Researcher: How does a nanobody grip a surface where greasy helical side chains lie among charged groups, beside a strand offering backbone hydrogen bonds? That is the problem at this site on a bacterial PIN domain-containing protein.

The target is: MLIYLDMCCFNRPFDDQSQLLVHLQTQAKLFVQENIKTGQFTLIWSAILDLENTANPDRERTKAIAEWRMFATHDVSVTEQVEALADTLQTIGIKSMDALHLACAISAGATYFLTTDKGILRKMTQDQRIRVLDPIAFLSEYRGTDDENGS

The starting nanobody is: EVQLLESGGGEVQPGGSLRLSCAASGFTLSGEFMSWYRQAPGKQREWVSTILSAKFIFYAESVKGRFTISRDNAKNTLYLQMSSLRAEDTAVYYCAKFRTGRGIVPVPGTPEYYWGQGTLVTVKP

Predicted starting complex, target first:
């Protein structure tokens, strides 16, 4: 199972955990990351994750996030094909940085793109190339699949 | 060998303008993420702007609307047009190329960065 984590997912544990939704999303994302460490899930990394992370001035946060790069099995660079795909995603209102993230994930054959950005979630609900989910929704879908296999 | 050589720095009054250049050799500028960073005395290096193509250009919030990144592929040269300069823009400005990976490959270790020597911009009080 190939998973691409958006930068906002990586950032979630550093956000105010007293808000229930933020806390639940953090716990759901940490489950995903634990399964990446054990090899159950495969992490995709990209040039766009590196770009966005190195642009953040919070060095303690960016160092912690950058350490996850070592668990990835794929590192996607931006090719002409990725750029062309990002351009088409912009036509449905996806912002340029987000479009580059999505284009990298699709080009790498990611099964899931995980994000907490409601705009991306709304605009990508019907895309046939990739499943775009909030981490909580991902866990619900994964548990449903696991229950069916356990029957 | 990848080399990046910045020029165009100097002293300028507040509200003034400068254009920085970065001559690249050893690789083709087009199709690469090219960035400007800056480092003020006693501070950490900070990101200023990145260009991949005319449709994918990004700016730090502190410079948005005042700085314009561009490139000339025929001259293999990156530019930073700076206007409405302020005292807080005083820094050594660096041209950078930060990726060596291509396509979908097994993940290497730490991402590699190539830096120029920098050019000093001083905005007078």
């Amino acid at each position: 199972m190939l998973i691409y984590l958006d930068m906002c997912c990586f950032n979630r544990p550093f956000d105010d955990q007293s808000q229930l939704l933020v806390h639940l999303q953090t716990q759901a994302k940490l489950f995903v990351q634990e399964n990446i460490k054990t090899g159950q899930f495969t992490l995709i990394w990209s040039a766009i994750l590196d770009l966005e992370n190195t642009a953040n001035p919070d060095r303690e946060r960016t160092k912690a996030i950058a350490e996850w790069r070592m668990f990835a099995t794929h590192d996607v660079s931006v090719t002409e094909q990725v750029e062309a795909l990002a351009d088409t995603l912009q036509t449905i209102g996806i912002k340029s940085m987000d479009a580059l993230h999505l284009a990298c994930a699709i080009s790498a054959g990611a099964t899931y793109f995980l994000t907490t950005d409601k705009g991306i979630l709304r605009k990508m609900t019907q895309d046939q190339r990739i499943r775009v989910l909030d981490p909580i929704a991902f866990l619900s879908e994964y548990r449903g699949t696991d229950d069916e296999n356990g029957s | 060998e990848v080399q990046l050589l910045e020029s165009g720095g100097g002293e300028v009054q507040p509200g003034g303008s400068l254009r920085l250049s970065c001559a690249a050799s050893g690789f083709t500028l087009s199709g690469e993420f090219m960035s400007w960073y800056r480092q003020a005395p006693g501070k950490q290096r900070e990101w200023v702007s990145t260009i991949l193509s005319a449709k994918f250009i990004f700016y730090a919030e502190s410079v948005k609307g005042r700085f314009t990144i561009s490139r000339d592929n025929a001259k293999n040269t990156l530019y930073l047009q700076m206007s409405s300069l302020r005292a807080e823009d005083t820094a050594v400005y660096y041209c950078a190329k930060f990726r060596t990976g291509r396509g979908i490959v097994p993940v290497p270790g730490t991402p590699e960065y190539y830096w120029g020597q920098g050019t000093l911009v001083t905005v007078k009080p």

Modeller: All structures and binding effects here are computed predictions, not measurements. Numbering runs sequentially along each chain, without an antibody scheme.

Researcher: The binder's Tyr113, in CDR3, only grazes target Thr54. Is Y113I a good idea or a bad one?

Modeller: A good idea: predicted affinity rises, and this variant becomes the current lead. Ile113 also just grazes Thr54, but binder Phe98 now packs against that threonine, so the benefit may be indirect.

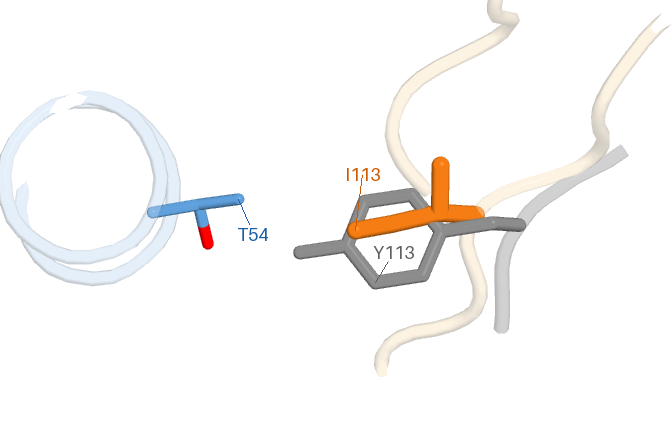
Y113I beside target Thr54, with the old side chain gray, the new one orange and the target blue. Only one of the repeated predictions is pictured each time, with dashes for its possible hydrogen bonds; the discussion ignores those that don't recur across predictions.

Researcher: Phe33 in CDR1 rests on target Ala47, Ile48, Leu51 and Val78. Does F33R make the binder stick better?

Modeller: No, predicted binding is far worse, and no reliable pose emerges. A charged side chain probably suits this hydrophobic patch poorly.

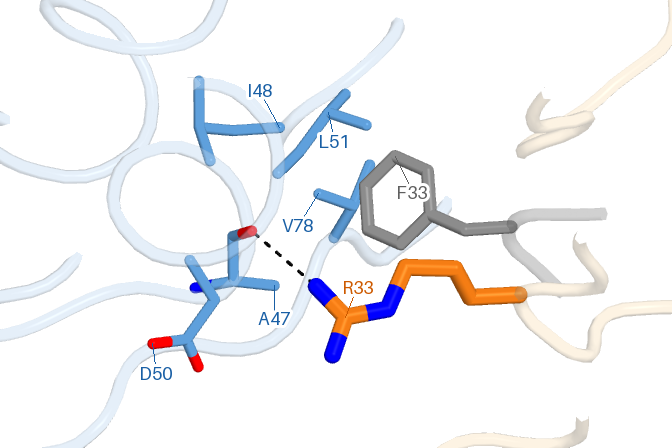
F33R with target Ala47, Ile48, Asp50, Leu51 and Val78.

Researcher: Phe56 in CDR2 lies against target Glu83, Ala86, Gln90, Ser96 and Leu100. With both phenylalanines replaced, does F33L+F56E hold on as well?

Modeller: No, it is predicted to hold on far less well, with no dependable pose. Glutamate may be repelled by target Glu83 and Asp87, and leucine may underfill its patch, but their effects cannot be separated here.

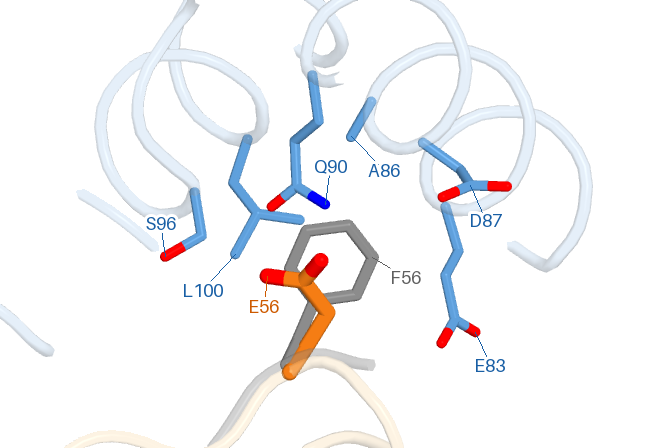
F56E laid onto the earlier design's pose, near target Glu83, Asp87 and Leu100.

Researcher: Binder Arg102 contacts target Glu80 and forms a salt bridge with Glu83, which Phe56 also touches. Is the target bound less tightly after F56L+R102Y?

Modeller: Yes, far less tightly in the prediction, and the pose is uncertain. Losing the ring, the salt bridge or both could be responsible.

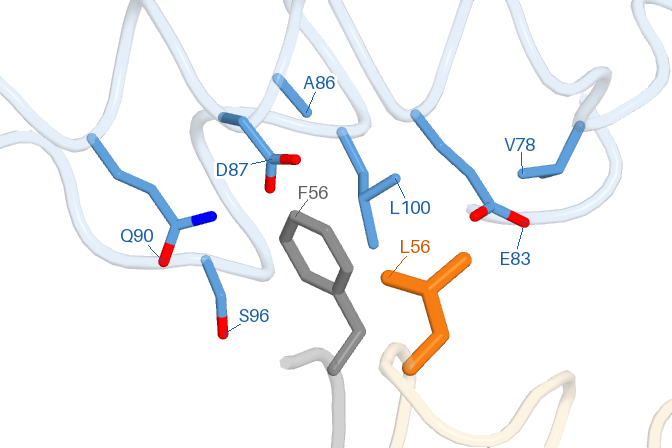
F56L among target residues including Glu83, Ala86 and Leu100.

Researcher: Binder Pro106 just brushes target Asp75. Does the nanobody attach better after P106E?

Modeller: No, it is expected to attach less well. Glu106 finds no lasting partner, although binder Leu52 gains contact with target Val78. Proline may help shape the loop, or an acid may be unwelcome near Asp75.

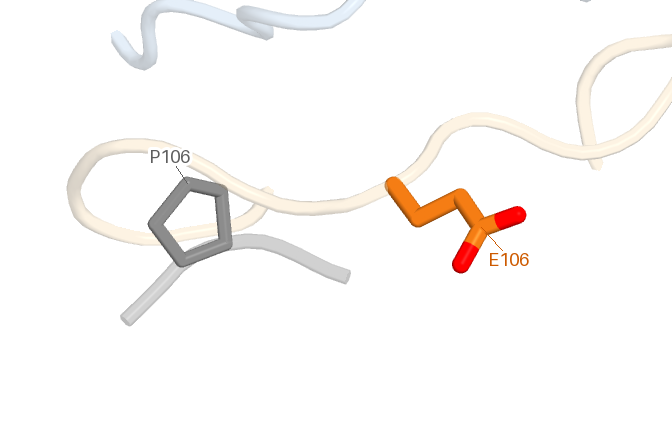
P106E, with the old binder laid onto the new pose and no target residue close enough to draw.

Researcher: Binder Val105 has no stable contact in the current lead, while Pro111 sits against target Asp50 and Arg69. Is V105T+P111L a good idea or a bad one?

Modeller: A good idea: computed affinity rises, and both substitutions carry forward. Leu111 packs against Asp50, while binder Thr105 and Gly103 pair their backbones with target Asp75 and Ser77. Binder Ile104 also reaches target Ala108, and binder Leu52 meets target Val78. CDR3 seems better seated, though this variant alone cannot assign the credit.

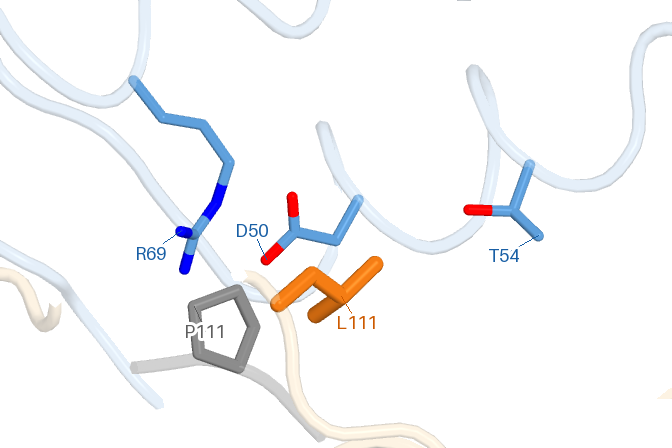
P111L with target Asp50, Thr54 and Arg69.

Researcher: F56Y adds a hydroxyl to the ring lying between target Glu83 and Leu100. Does the binder stick better?

Modeller: No, predicted binding stays roughly where it was, so phenylalanine remains. Tyr56 keeps the packing and adds hydrogen bonds to target Asp87 and Gln90, while binder Val107 loses target His74. The new bonds may only repay the cost of displacing water.

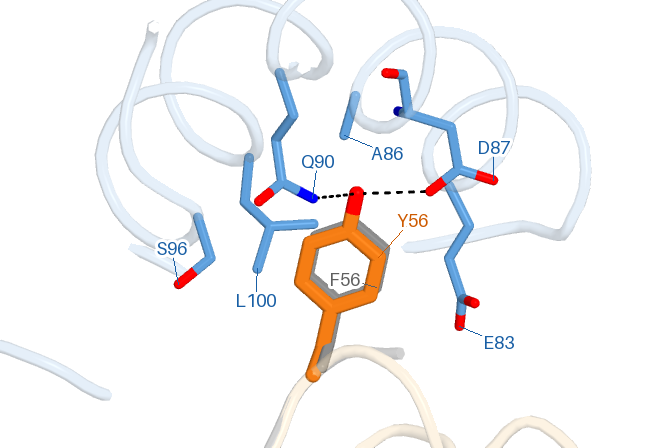
F56Y near target Glu83, Asp87, Gln90 and Leu100.

Researcher: Binder Thr100 makes no persistent target contact. Does T100V hold on as well as the current lead?

Modeller: No, it holds on less well in the model. Val100 merely skims target Ala47 and Ser77, and the contacts do not explain the loss.

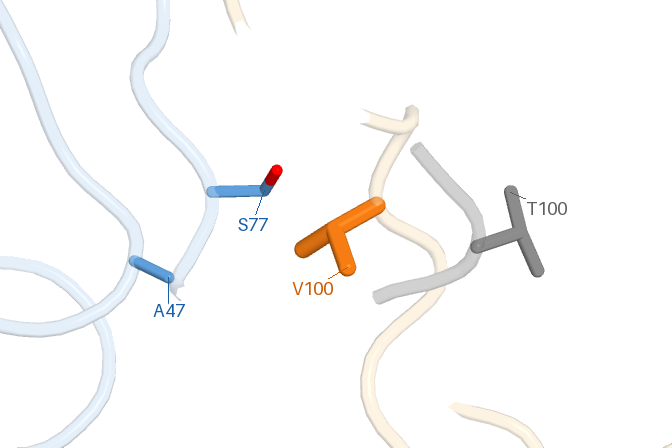
T100V with target Ala47 and Ser77.

Researcher: L111P restores proline where leucine rests on target Asp50. Is the target bound less tightly?

Modeller: Yes, predicted binding is far weaker. Pro111 only grazes target Arg69, binder Val107 loses target Arg69 and Ala72, and binder Phe56 loses target Glu83. Since Thr105 is still present, this isolates Leu111 as important, perhaps for seating the surrounding loop.

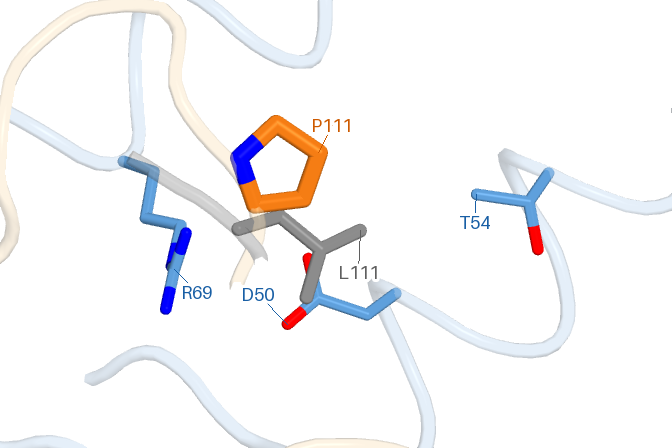
L111P with target Asp50, Thr54 and Arg69.

Researcher: Binder Gly103 shares a backbone hydrogen bond with target Ser77. Does G103L attach better?

Modeller: No, it is predicted to attach less well. Leu103 loses that bond and only brushes target Asp75. Binder Ile104, Thr105 and Val107 also lose their respective contacts with target Ala108, Asp75 and Ala72. Glycine probably permits a backbone shape or close approach that leucine cannot.

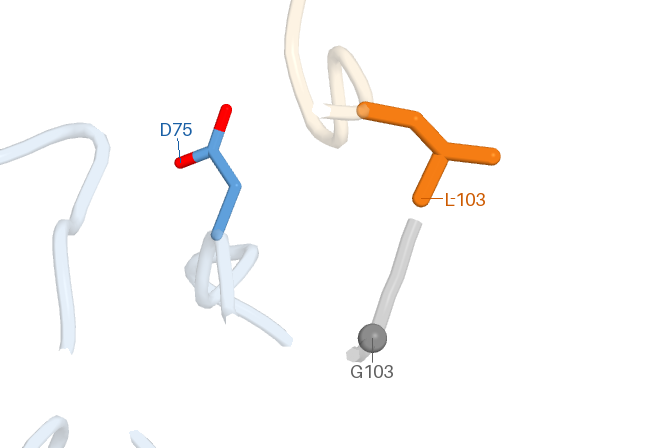
G103L near target Asp75, with the old binder laid onto the new pose.

Researcher: Binder Phe98 touches target Thr54, and Phe56 occupies its patch around target Ala86 and Leu100. Is F56K+F98H a good idea or a bad one?

Modeller: A bad idea: modelled binding drops. Lys56 forms a salt bridge with target Asp87, bonds to Gln90 and keeps Leu100, but loses the ring's other packing. His98 meets target Leu51, and binder Ile113 takes up Thr54. Binder Lys55 stops packing against Asp87, and binder Pro108 loses its bond to target Arg69. The polar gains may not repay the lost aromatic packing, though neither substitution is isolated.

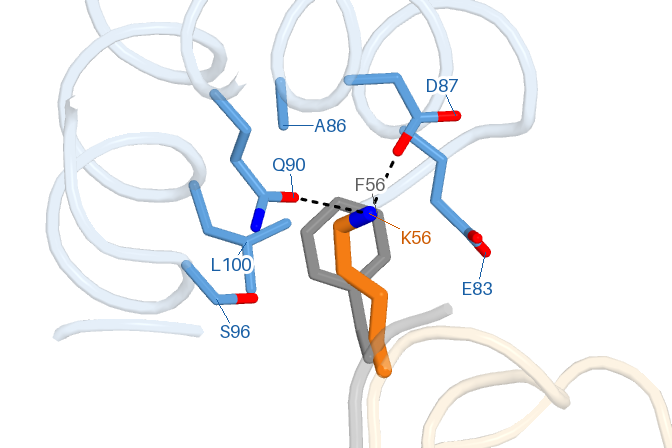
F56K near target Asp87, Gln90 and Leu100.

Researcher: Binder Ile104 lies against target His74, Val76 and Ala108, and Phe33 covers the patch around target Ile48. Does F33L+I104Q still hold on as well?

Modeller: No, its predicted hold is weaker. Leu33 keeps only Ile48, and Gln104 scarcely reaches target Ser77. Backbone pairing with target Ser77 and Asp75 disappears, and binder Val107 leaves target Arg69, although binder Pro106 gains Asp75. Both substitutions reduce hydrophobic packing, so either could contribute.

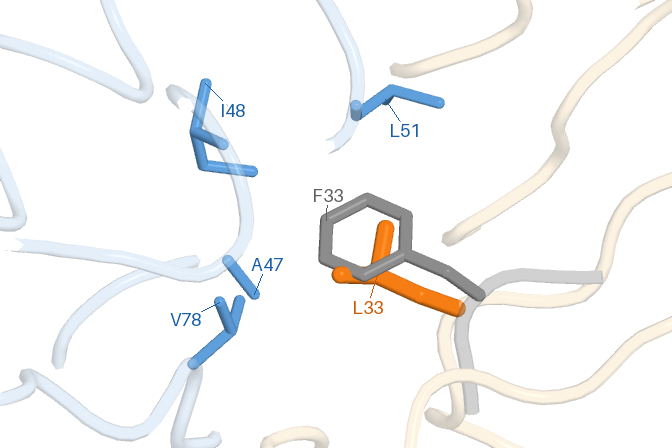
F33L with target Ala47, Ile48, Leu51 and Val78.

Researcher: Binder Gly109 makes only glancing contact with target Arg69. Is the target bound less tightly after G109R?

Modeller: No, about equally tightly by prediction, and glycine stays. Arg109 is just as peripheral, so its charge probably points into solvent.

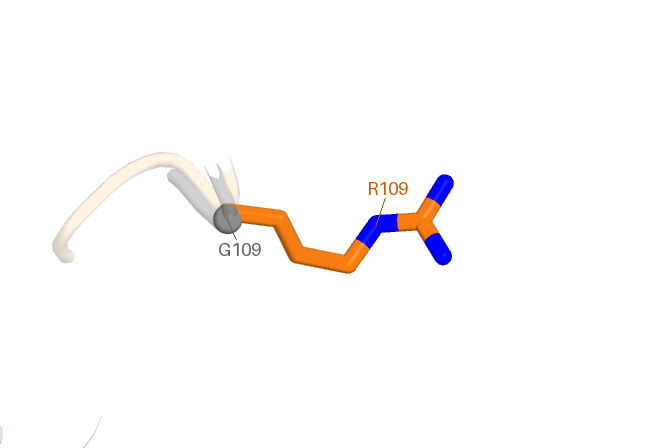
G109R, with no target residue close enough to draw.

Researcher: Binder Pro108 bonds through its backbone to target Arg69, and Leu111 meets target Asp50. Does P108G+L111K attach better?

Modeller: No, it is computed to attach less well. Gly108 loses the bond. Lys111 forms salt bridges with target Asp50 and Asp75, but also lies against the positive Arg69. Repulsion there, or a floppier loop, may outweigh the attraction.

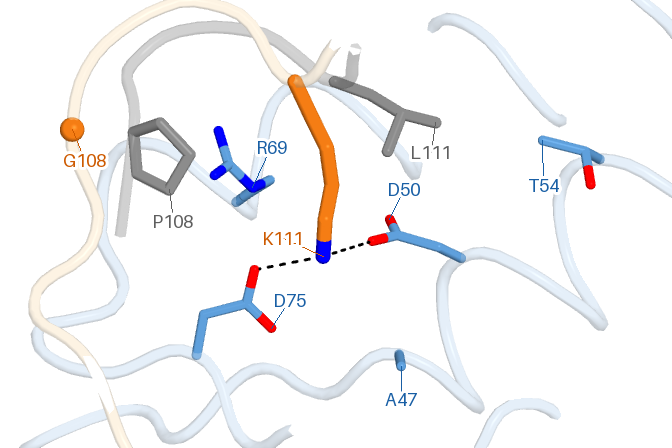
P108G+L111K near target Asp50, Arg69 and Asp75.

Researcher: Binder Val107 nestles among target Arg69, Ala72, His74 and Asp75. Is V107N a good idea or a bad one?

Modeller: A good idea: predicted affinity rises, making this the current lead. Asn107 trades that packing for a backbone-to-backbone hydrogen bond with target Thr73. Binder Pro108 takes over Ala72 and His74, and binder Gly109 bonds to Arg69, though binder Phe33 loses target Val78. Asparagine may favor a loop shape that extends the pairing along the strand.

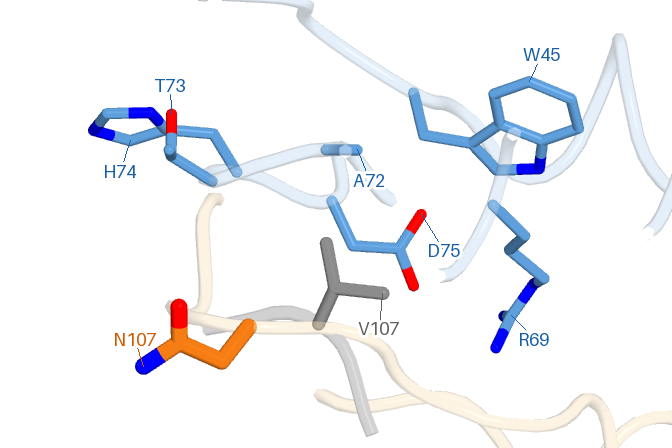
V107N with target Trp45, Arg69, Ala72, Thr73, His74 and Asp75.

Researcher: Binder Phe56 still covers its patch around target Leu100, and binder Thr100 still lacks a steady partner. Does F56Y+T100V stick better?

Modeller: No, predicted binding is about level, and neither is kept. Tyr56 bonds to target Asp87 and Gln90, while Val100 grazes target Asp75 and Ser77. Valine's earlier penalty is not apparent, perhaps because of the altered loop or the tyrosine.

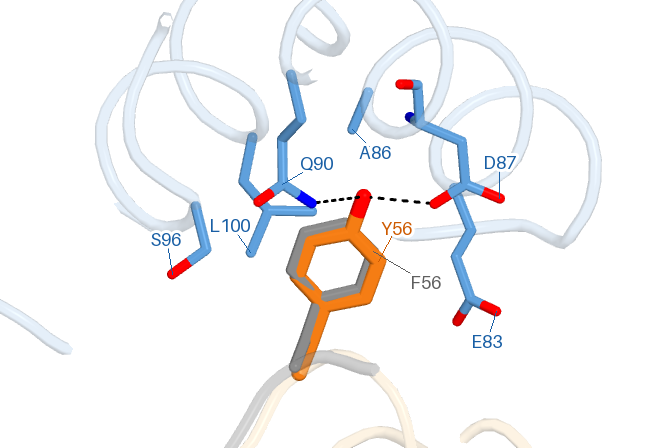
F56Y, from the paired variant, near target Asp87, Gln90 and Leu100.

Researcher: Does F56Y alone, at that same patch, hold on as well as the current lead?

Modeller: Yes, about as well in the model, and Phe56 stays. The hydrogen bonds to target Asp87 and Gln90 return, again suggesting an even trade with water.

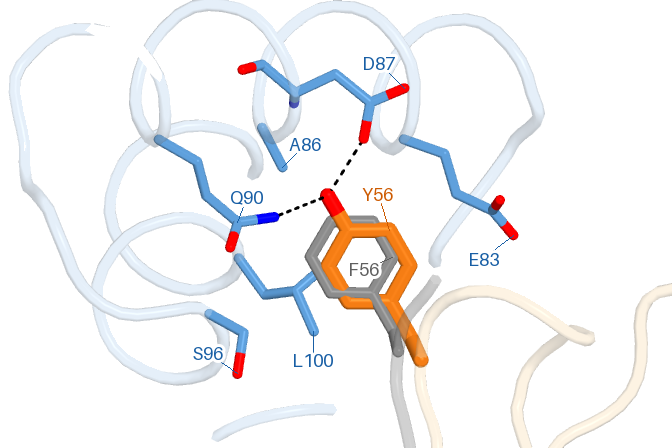
F56Y with target Glu83, Ala86, Asp87, Gln90, Ser96 and Leu100.

Researcher: Leu52 in CDR2 leans on target Leu100. Is the target bound less tightly after L52I?

Modeller: No, it is predicted to be bound about equally tightly, and leucine stays. Ile52 meets target Val78 instead, apparently exchanging one hydrophobic contact for a comparable one.

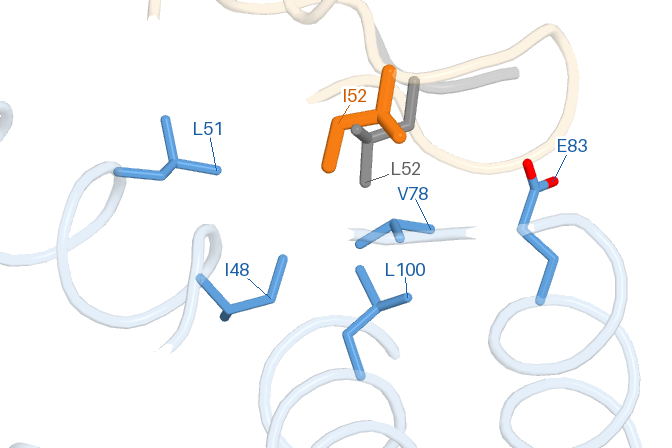
L52I with target Ile48, Leu51, Val78, Glu83 and Leu100.

Researcher: Which design comes out best overall?

Modeller: The one carrying V105T+V107N+P111L+Y113I. It is predicted to bind far better than the start, with a confidently modelled interface.

Its sequence is: EVQLLESGGGEVQPGGSLRLSCAASGFTLSGEFMSWYRQAPGKQREWVSTILSAKFIFYAESVKGRFTISRDNAKNTLYLQMSSLRAEDTAVYYCAKFRTGRGITPNPGTLEIYWGQGTLVTVKP

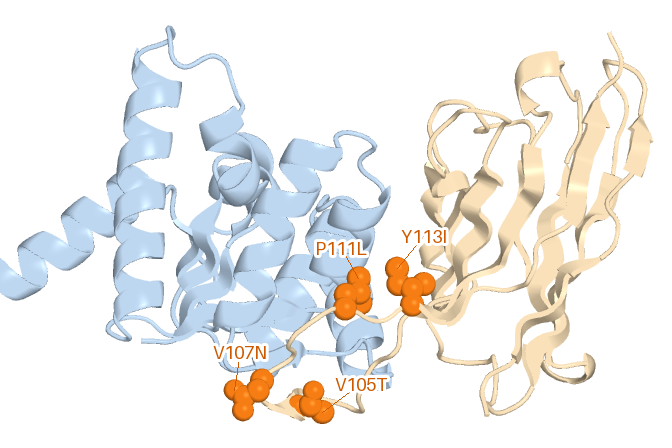
The final complex, with the target pale blue, the binder pale orange and side chains that differ from the start as orange spheres.

Researcher: What does this target want from a binder?

Modeller: The predictions favor aromatic rings against its helices: binder Phe33 on target Ala47, Ile48 and Leu51, and phenylalanine or tyrosine at binder position 56 against target Ala86 and Leu100. Binder Phe58 adds packing around target Met97, and binder Phe98 around target Leu51, though neither is probed alone.

They also favor a CDR3 whose backbone pairs with target Ser77, Asp75 and Thr73, through binder Gly103, Thr105 and Asn107. Nonpolar Ile104, Pro108 and especially Leu111 appear to support that loop.

They disfavor arginine at binder position 33, bulk at 103, glutamate at 106 and proline at 111. Variants with a nonaromatic residue at 56 or lysine at 111 also fare worse, though each carries another substitution. Extra side-chain hydrogen bonds and salt bridges bring no predicted gain in these variants, so hydrophobic packing and backbone fit are the features to preserve.